Design review of a minibinder against a Mycetocola DUF3145 protein

The target was a DUF3145 domain-containing protein from Mycetocola, and the sequence used may be one domain of it.

Target sequence: MVFIHSAPRAFRAHIEWAVGGVIGHALGLDWSEQPVQRGALRAEFSWTAPPGTGARLATALHAWDQMRFEVTEDAAAGLDGHRWMYTPDQGMHSAQTDTGGNVVVSENRVRLALAEAIDQPHQLHERMEQLLGTSWDLELDVFRGASEAGPVTWLHRVG

The site comprised a helical stretch (R9, A10, F11, R12, A13, H14 and W17), the strand residue P8, and the loop residues R38, G39, W64, D65 and Q66. The binder was a 64-residue chain with two helices.

Starting binder: NEDIEEIEEILEQLRALVEHIIKYARKNGKKNPEEFAQYAEIFIGLFEEELELLEKAIEKFARQ

A model of the two together, with the target as the first chain:
């Protein structure tokens, strides 16, 4: 699933072209206004494609550094799920997800965060929030809430 | 002034389009010339649309 929470209207056709190149066919998105940001549009879509297509979509969308987007790939068939989030202020966040859609933080990433904070232990809380994607969720929630007519349930669903 | 803010927003869209095509050309222009041509064709259409919006916004501002 891809959620484009905010994109400059001037890039809509380039975004469709890039996404269509990843999924292998022409794609027209149902763009609507993003009321939080003047001159921005939002869209969402899903795809049926091999595992790894989510990473390619996130990379393609990352070509526009003023976008706010989220890409989810469901856990299935012995494969972990994955989530990518991008905002201009935070950059790219990626994490594995379990079958319930929970962020999974690997042992190696936890050990790295501990090592990086060894001389500055007051930073450990912030580093853990970065691993969980908290800052990304805080920024995206502003855009999620403004573009939604009801509860934000599709952002937490896997599959 | 809201009319000035509209003009500024359109100019930002145009600036972003120009910046992005230059960046794309540096990465892909010689390496992927057919893809760059497709990208550039899309750029021309989008750029023309923003220019039309700019013209209208300037006309509205000038009537004040």
């Amino acid at each position: 699933m891809v959620f484009i929470h905010s994109a400059p209207r001037a890039f809509r056709a380039h975004i469709e072209w890039a996404v269509g190149g990843v999924i292998g066919h022409a794609l027209g998105l149902d763009w609507s206004e993003q009321p939080v940001q003047r001159g921005a549009l939002r869209a969402e879509f899903s795809w049926t494609a091999p595992p790894g297509t989510g990473a390619r979509l996130a990379t393609a969308l990352h070509a526009w550094d003023q976008m706010r987007f989220e890409v989810t790939e469901d856990a299935a068939a012995g494969l972990d799920g994955h989530r990518w989030m991008y905002t201009p202020d935070q950059g790219m966040h990626s994490a594995q997800t379990d079958t319930g859609g929970n962020v999974v933080v690997s042992e190696n990433r936890v050990r790295l965060a501990l090592a990086e904070a060894i001389d500055q232990p007051h930073q450990l809380h912030e580093r853990m929030e970065q691993l969980l994607g908290t800052s990304w969720d805080l920024e995206l929630d502003v855009f999620r809430g403004a573009s939604e007519a009801g509860p934000v349930t599709w952002l937490h669903r896997v599959g | 002034n809201e009319d000035i803010e509209e003009i500024e927003e359109i100019l930002e869209q145009l600036r972003a389009l120009v910046e992005h095509i230059i960046k794309y050309a540096r990465k892909n222009g010689k390496k992927n010339p057919e893809e760059f041509a497709q990208y550039a064709e899309i750029f021309i259409g989008l750029f023309e649309e923003e220019l039309e919006l700019l013209e209208k916004a300037i006309e509205k501002f000038a009537r004040q």

Every structure and every effect on binding described here came from computation, and none was measured. Replacements were made in the binder, each time on the baseline, meaning the best design so far.

The first design changed E to W at position 9, L to K at 17 and E to D at 49. The starting binder had no reliable placement on the target, so the old residues had no assignable contacts. The result was a predicted loss. The placement remained uncertain, leaving no contacts to explain it.

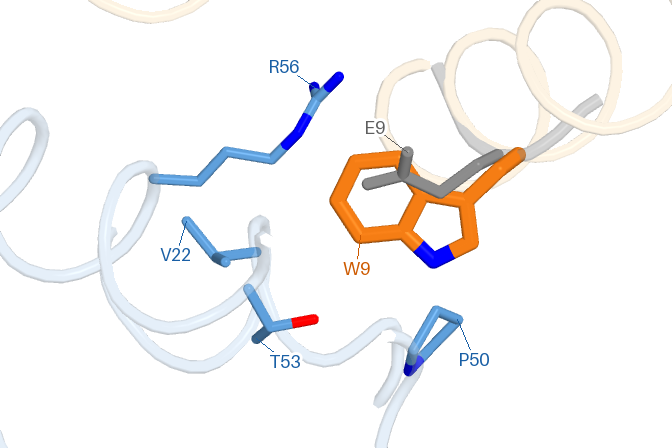
E to W at position 9 near target V22, P50, T53 and R56, with the old binder overlaid on the new pose, the old side chain gray, the new one orange and target residues blue. Throughout, dashed lines are the polar contacts of just the one model drawn; some don't hold up in repeat predictions, and the text doesn't count them.

E to R at position 35 reversed a charge in the second helix, again at a residue with no known partner. This design was expected to be a weaker binder, and it too lacked a credible pose.

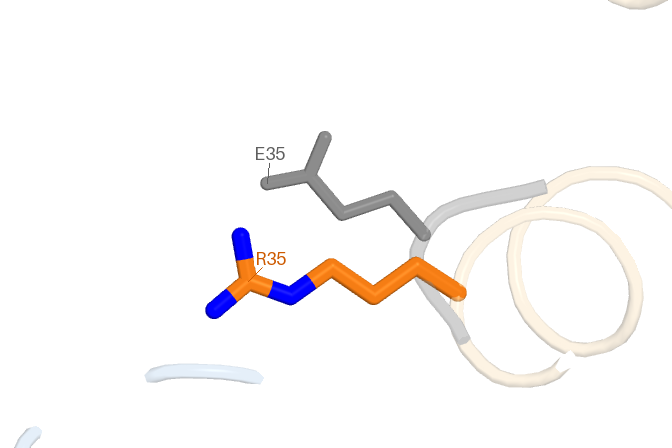
E to R at position 35, with the old binder overlaid on the new pose and no target residue near enough to draw.

The next design combined E to A at position 35, E to W at 50 and L to I at 53, all second-helix residues without established contacts. A predicted loss followed. With no dependable pose, its cause could not be traced.

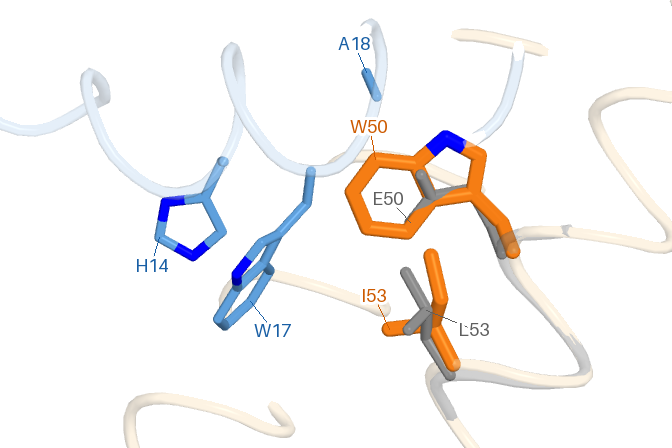
E to W at position 50 and L to I at 53 near target H14, W17 and A18, with the old binder overlaid on the new pose.

In the first helix, where contacts were likewise undefined, I to A at position 10 came with A to L at 16 and H to S at 20. Together they gave a large predicted gain and became the baseline. The binder now had a defined pose: L16 lay against target P8, F11 and Q66, S20 sat against F11, and A10 grazed target R9. Leucine plausibly filled a largely nonpolar patch while the smaller residues let the helix approach, but no replacement was isolated.

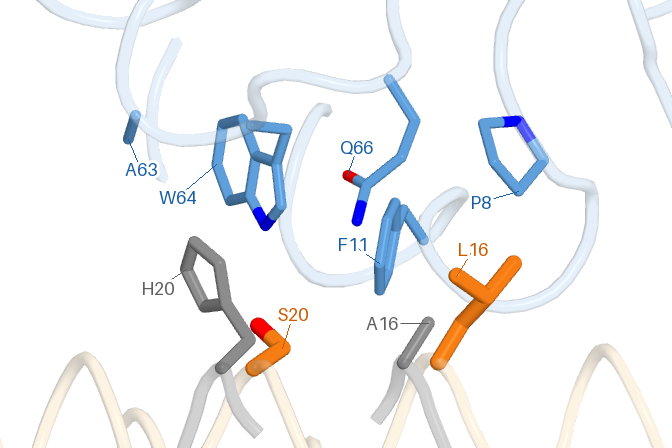
H to S at position 20 and A to L at 16, with target P8, F11, A63, W64 and Q66.

Q to W at position 38, Y to N at 39 and E to W at 49 were tried together. Binder Q38 had packed against and hydrogen-bonded to target W17. Y39 had rested on target H14 and W17, its backbone hydrogen-bonding to H14, and E49 had formed a salt bridge with target R12. The design was expected to be a much weaker binder. Its pose became unreliable, perhaps because aromatic packing and polar pairings were disturbed at once.

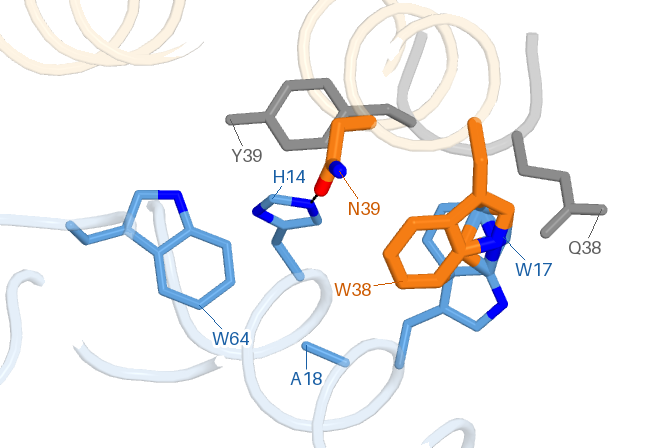
Y to N at position 39 and Q to W at 38, with target H14, W17, A18 and W64.

E to A at position 5 removed a glutamate that lay against target R38 and formed a salt bridge with it. Predicted binding was essentially unchanged, and the baseline stayed. Alanine only brushed R38, suggesting that this ion pair contributed little, as is common where water competes for charges.

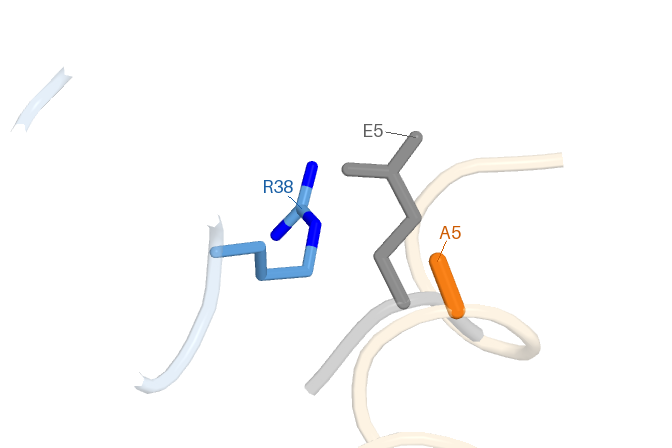
E to A at position 5, with target R38.

Y to L at position 39 replaced, on its own, the ring lying on target H14 and W17. This brought a large predicted loss, and the pose was no longer trustworthy. A branched aliphatic side chain probably could not reproduce the fit of a flat ring against those two aromatic residues.

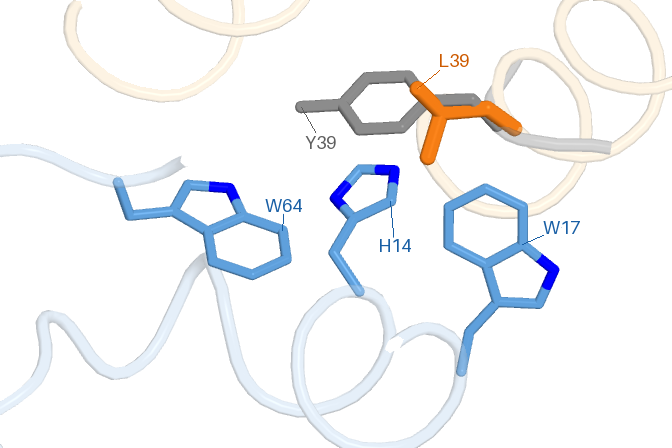
Y to L at position 39, with the variant overlaid on the earlier pose beside target H14, W17 and W64.

Another design joined Q to D at position 13, E to R at 35 and F to Y at 43. Q13 had hydrogen-bonded to the backbone of target R9, A10 and G39 and packed on R9 and A10. E35 had grazed target W17, and the backbone of F43 had hydrogen-bonded to target H14. A much weaker binder was predicted, with no reliable pose. Aspartate is shorter than glutamine and lacks its amide donor, making position 13 a plausible but unproven cause.

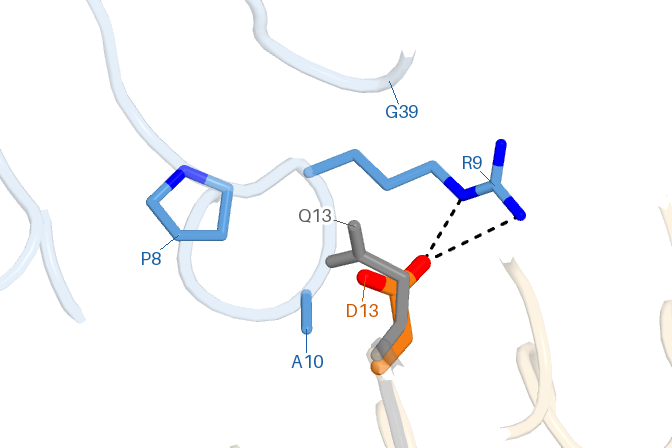
Q to D at position 13, with target P8, R9, A10 and G39.

L to F at position 17 enlarged a side chain that packed against target A10 and F11. The predicted loss was large. The binder no longer settled into a clear position, possibly because the rigid ring was too bulky for the space leucine had occupied.

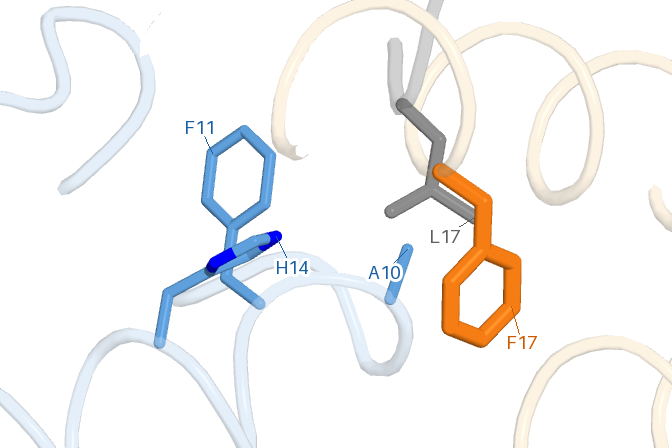
L to F at position 17, with target A10, F11 and H14.

E to Q at position 49 neutralized the salt-bridge partner of target R12. This design was expected to bind more weakly. Glutamine still hydrogen-bonded to R12 and is nearly the same shape, so the charge itself seemed to matter.

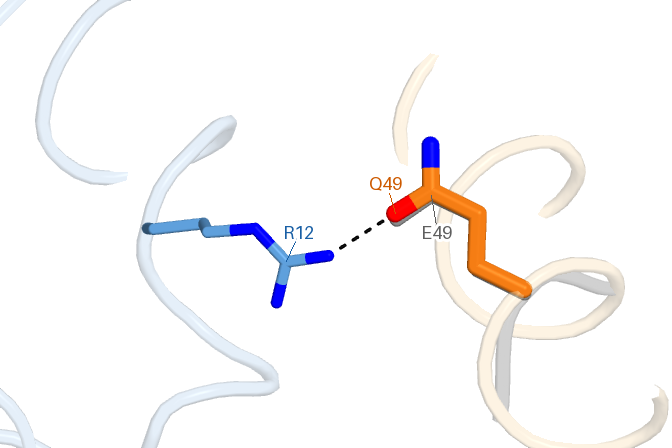
E to Q at position 49, with target R12.

Y to Q at position 24, E to V at 35 and I to Y at 42 all lay around target W17. Y24 had packed on it, E35 had skimmed it, and I42 had covered it along with target A13 and H14. The combination produced a large predicted loss. Q24 kept no steady contact, V35 still only skimmed W17, and Y42 retained H14 and W17 but lost A13. Poorer nonpolar packing was a likely cause, though it could not be pinned on one replacement.

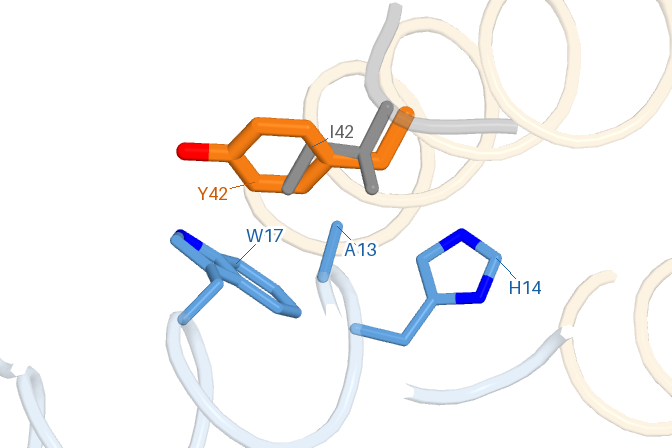
I to Y at position 42, with target A13, H14 and W17.

Y to F at position 39 removed only the hydroxyl from the ring on target H14 and W17. The design was expected to be a stronger binder and became the baseline. F39 kept the same packing and backbone hydrogen bond, so the contacts did not explain the gain. The hydroxyl may have carried a small cost of burial.

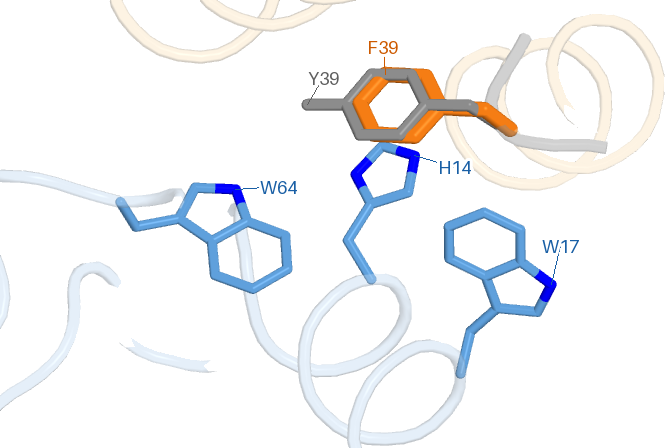
Y to F at position 39, with target H14, W17 and W64.

E to D at position 9 shortened an acid lying against target R38 and G39. The prediction hardly moved, and E9 was retained. Aspartate stayed on R38, left G39 and formed a salt bridge with target R9, changes that may have offset each other.

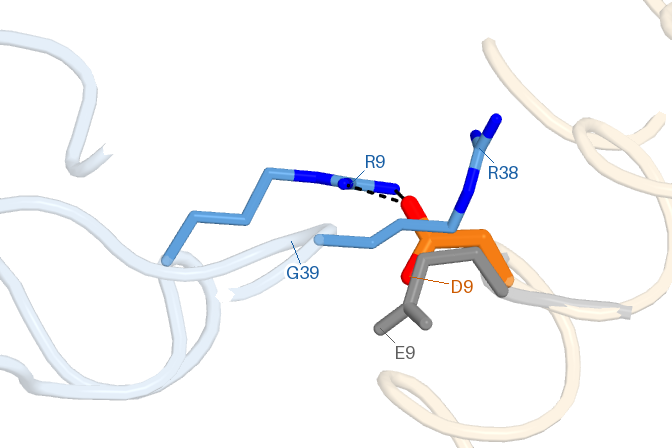
E to D at position 9, with target R9, R38 and G39.

G to M at position 45 added a side chain where there had been no steady target contact. The outcome was a large predicted loss. Methionine just reached target A13, while neighbouring binder L46 lost its packing on target A10. The added bulk may have shifted the second helix out of a close fit.

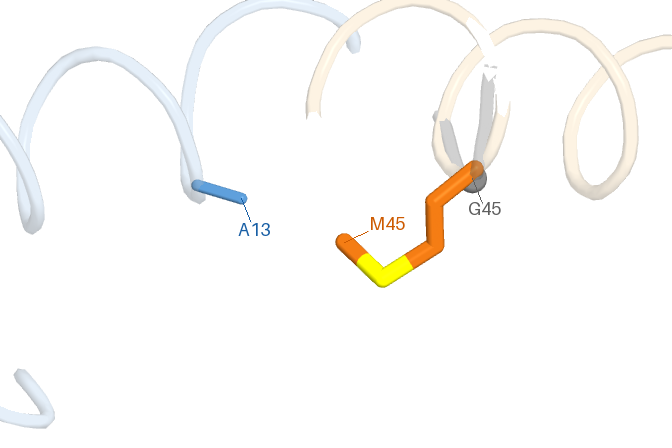
G to M at position 45, with target A13.

E to W at position 50 replaced a glutamate that formed a salt bridge with target R9. This was expected to give a much weaker binder. Tryptophan packed on target R9 and A10, and binder K23 gained a salt bridge with target D65, but binder E9 came off target R38 and L46 off target A10. The new contacts apparently could not make up for the lost charge pair and altered packing.

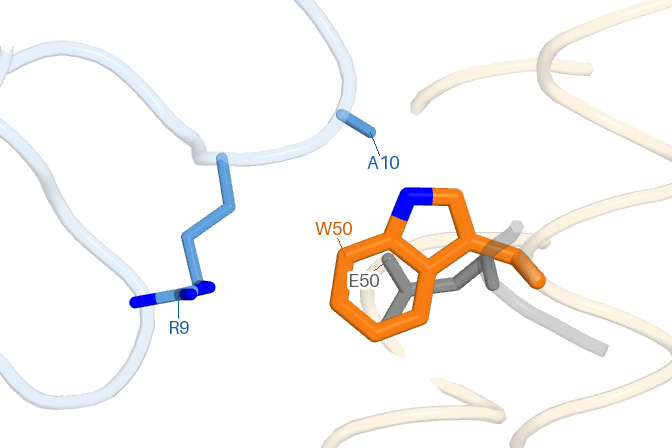
E to W at position 50, with target R9 and A10.

L to Q at position 51 changed a residue with no steady contact with the target. It led to a predicted loss. Glutamine made no lasting contact either, so the interface offered no explanation, although leucine may have supported the binder's own fold.

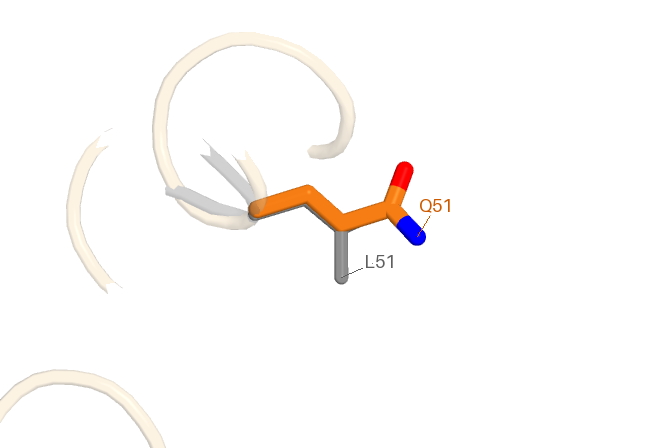
L to Q at position 51, with no target residue close enough to draw.

L to A at position 46 trimmed a side chain that packed on target A10, A13 and H14. This yielded a predicted gain and became the baseline. Alanine only grazed A10, but binder E50 now packed on that residue and K23 formed a salt bridge with target D65. Removing bulk probably let the helices seat more comfortably. The K23 bridge had also appeared with tryptophan at 50, so it was no guarantee of a gain.

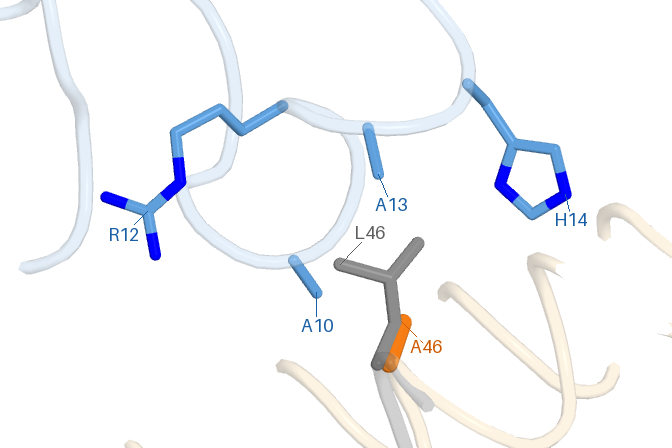
L to A at position 46, with target A10, R12, A13 and H14.

E to Q at position 9, L to N at 17 and F to L at 39 were then combined. E9 had touched target R38 and G39, L17 had packed on target A10 and F11, and F39 had its packing on H14 and W17 and its backbone bond to H14. A large loss was predicted. Q9 kept only G39, N17 traded its packing for a hydrogen bond to H14, and L39 left H14 to lie on W17 and W64. Binder Q13 also reached target P8. The loss agreed with the earlier results at 17 and 39, without separating their effects.

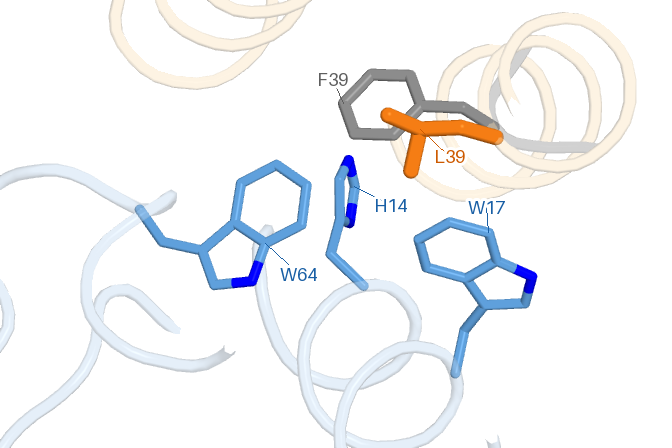
F to L at position 39, with target H14, W17 and W64.

D to Y at position 3 and R to K at 63, both at residues without steady target contacts, accompanied F to Y at 39, the ring on target H14 and W17. No clear change was predicted, and the baseline stood. Y3 and K63 made no steady contacts, and Y39 matched those of phenylalanine. The earlier advantage of phenylalanine may therefore have depended on context or been masked by the other replacements.

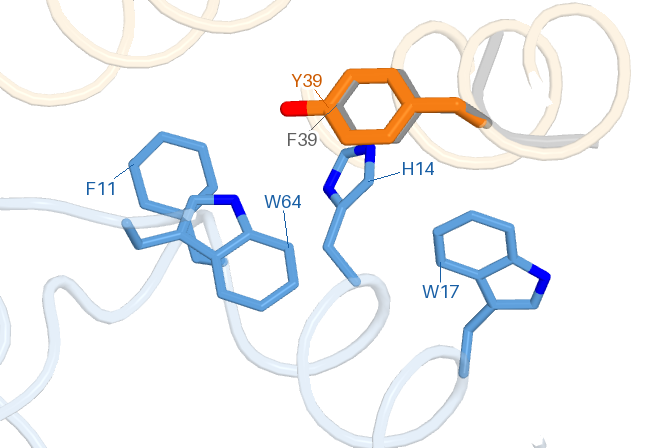
F to Y at position 39, with target F11, H14, W17 and W64.

The best design carried I to A at position 10, A to L at 16, H to S at 20, Y to F at 39 and L to A at 46. It was expected to be a much stronger binder than the start, and its interface was predicted with confidence.

Final binder: NEDIEEIEEALEQLRLLVESIIKYARKNGKKNPEEFAQFAEIFIGAFEEELELLEKAIEKFARQ

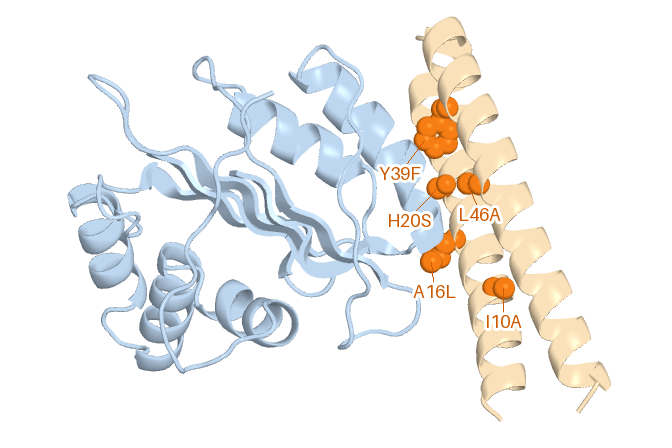
The whole final complex, with the target pale blue, the binder pale orange and side chains that differ from the start as orange spheres.

The predictions favored a binder that covered the target's aromatic residues closely. Around target F11, this meant leucines at binder positions 16 and 17 and a small serine at 20, although 16 and 20 were only changed together with the alanine at 10. Around target H14 and W17, it meant an aromatic ring at 39, with phenylalanine having the edge in the single replacement. Y24, Q38 and I42 completed that surface, and Q13 bonded to the target backbone, but none of these was tested alone.

The predictions also favored acids at 49 and 50, facing target R12 and R9, and small residues at 45 and 46, near target A10 and A13. The acid at 5 was dispensable, and either acid served at 9. They argued against phenylalanine at 17, leucine at 39, methionine at 45, glutamine at 49 and tryptophan at 50, and against glutamine at 51 even though that position made no steady contact with the target.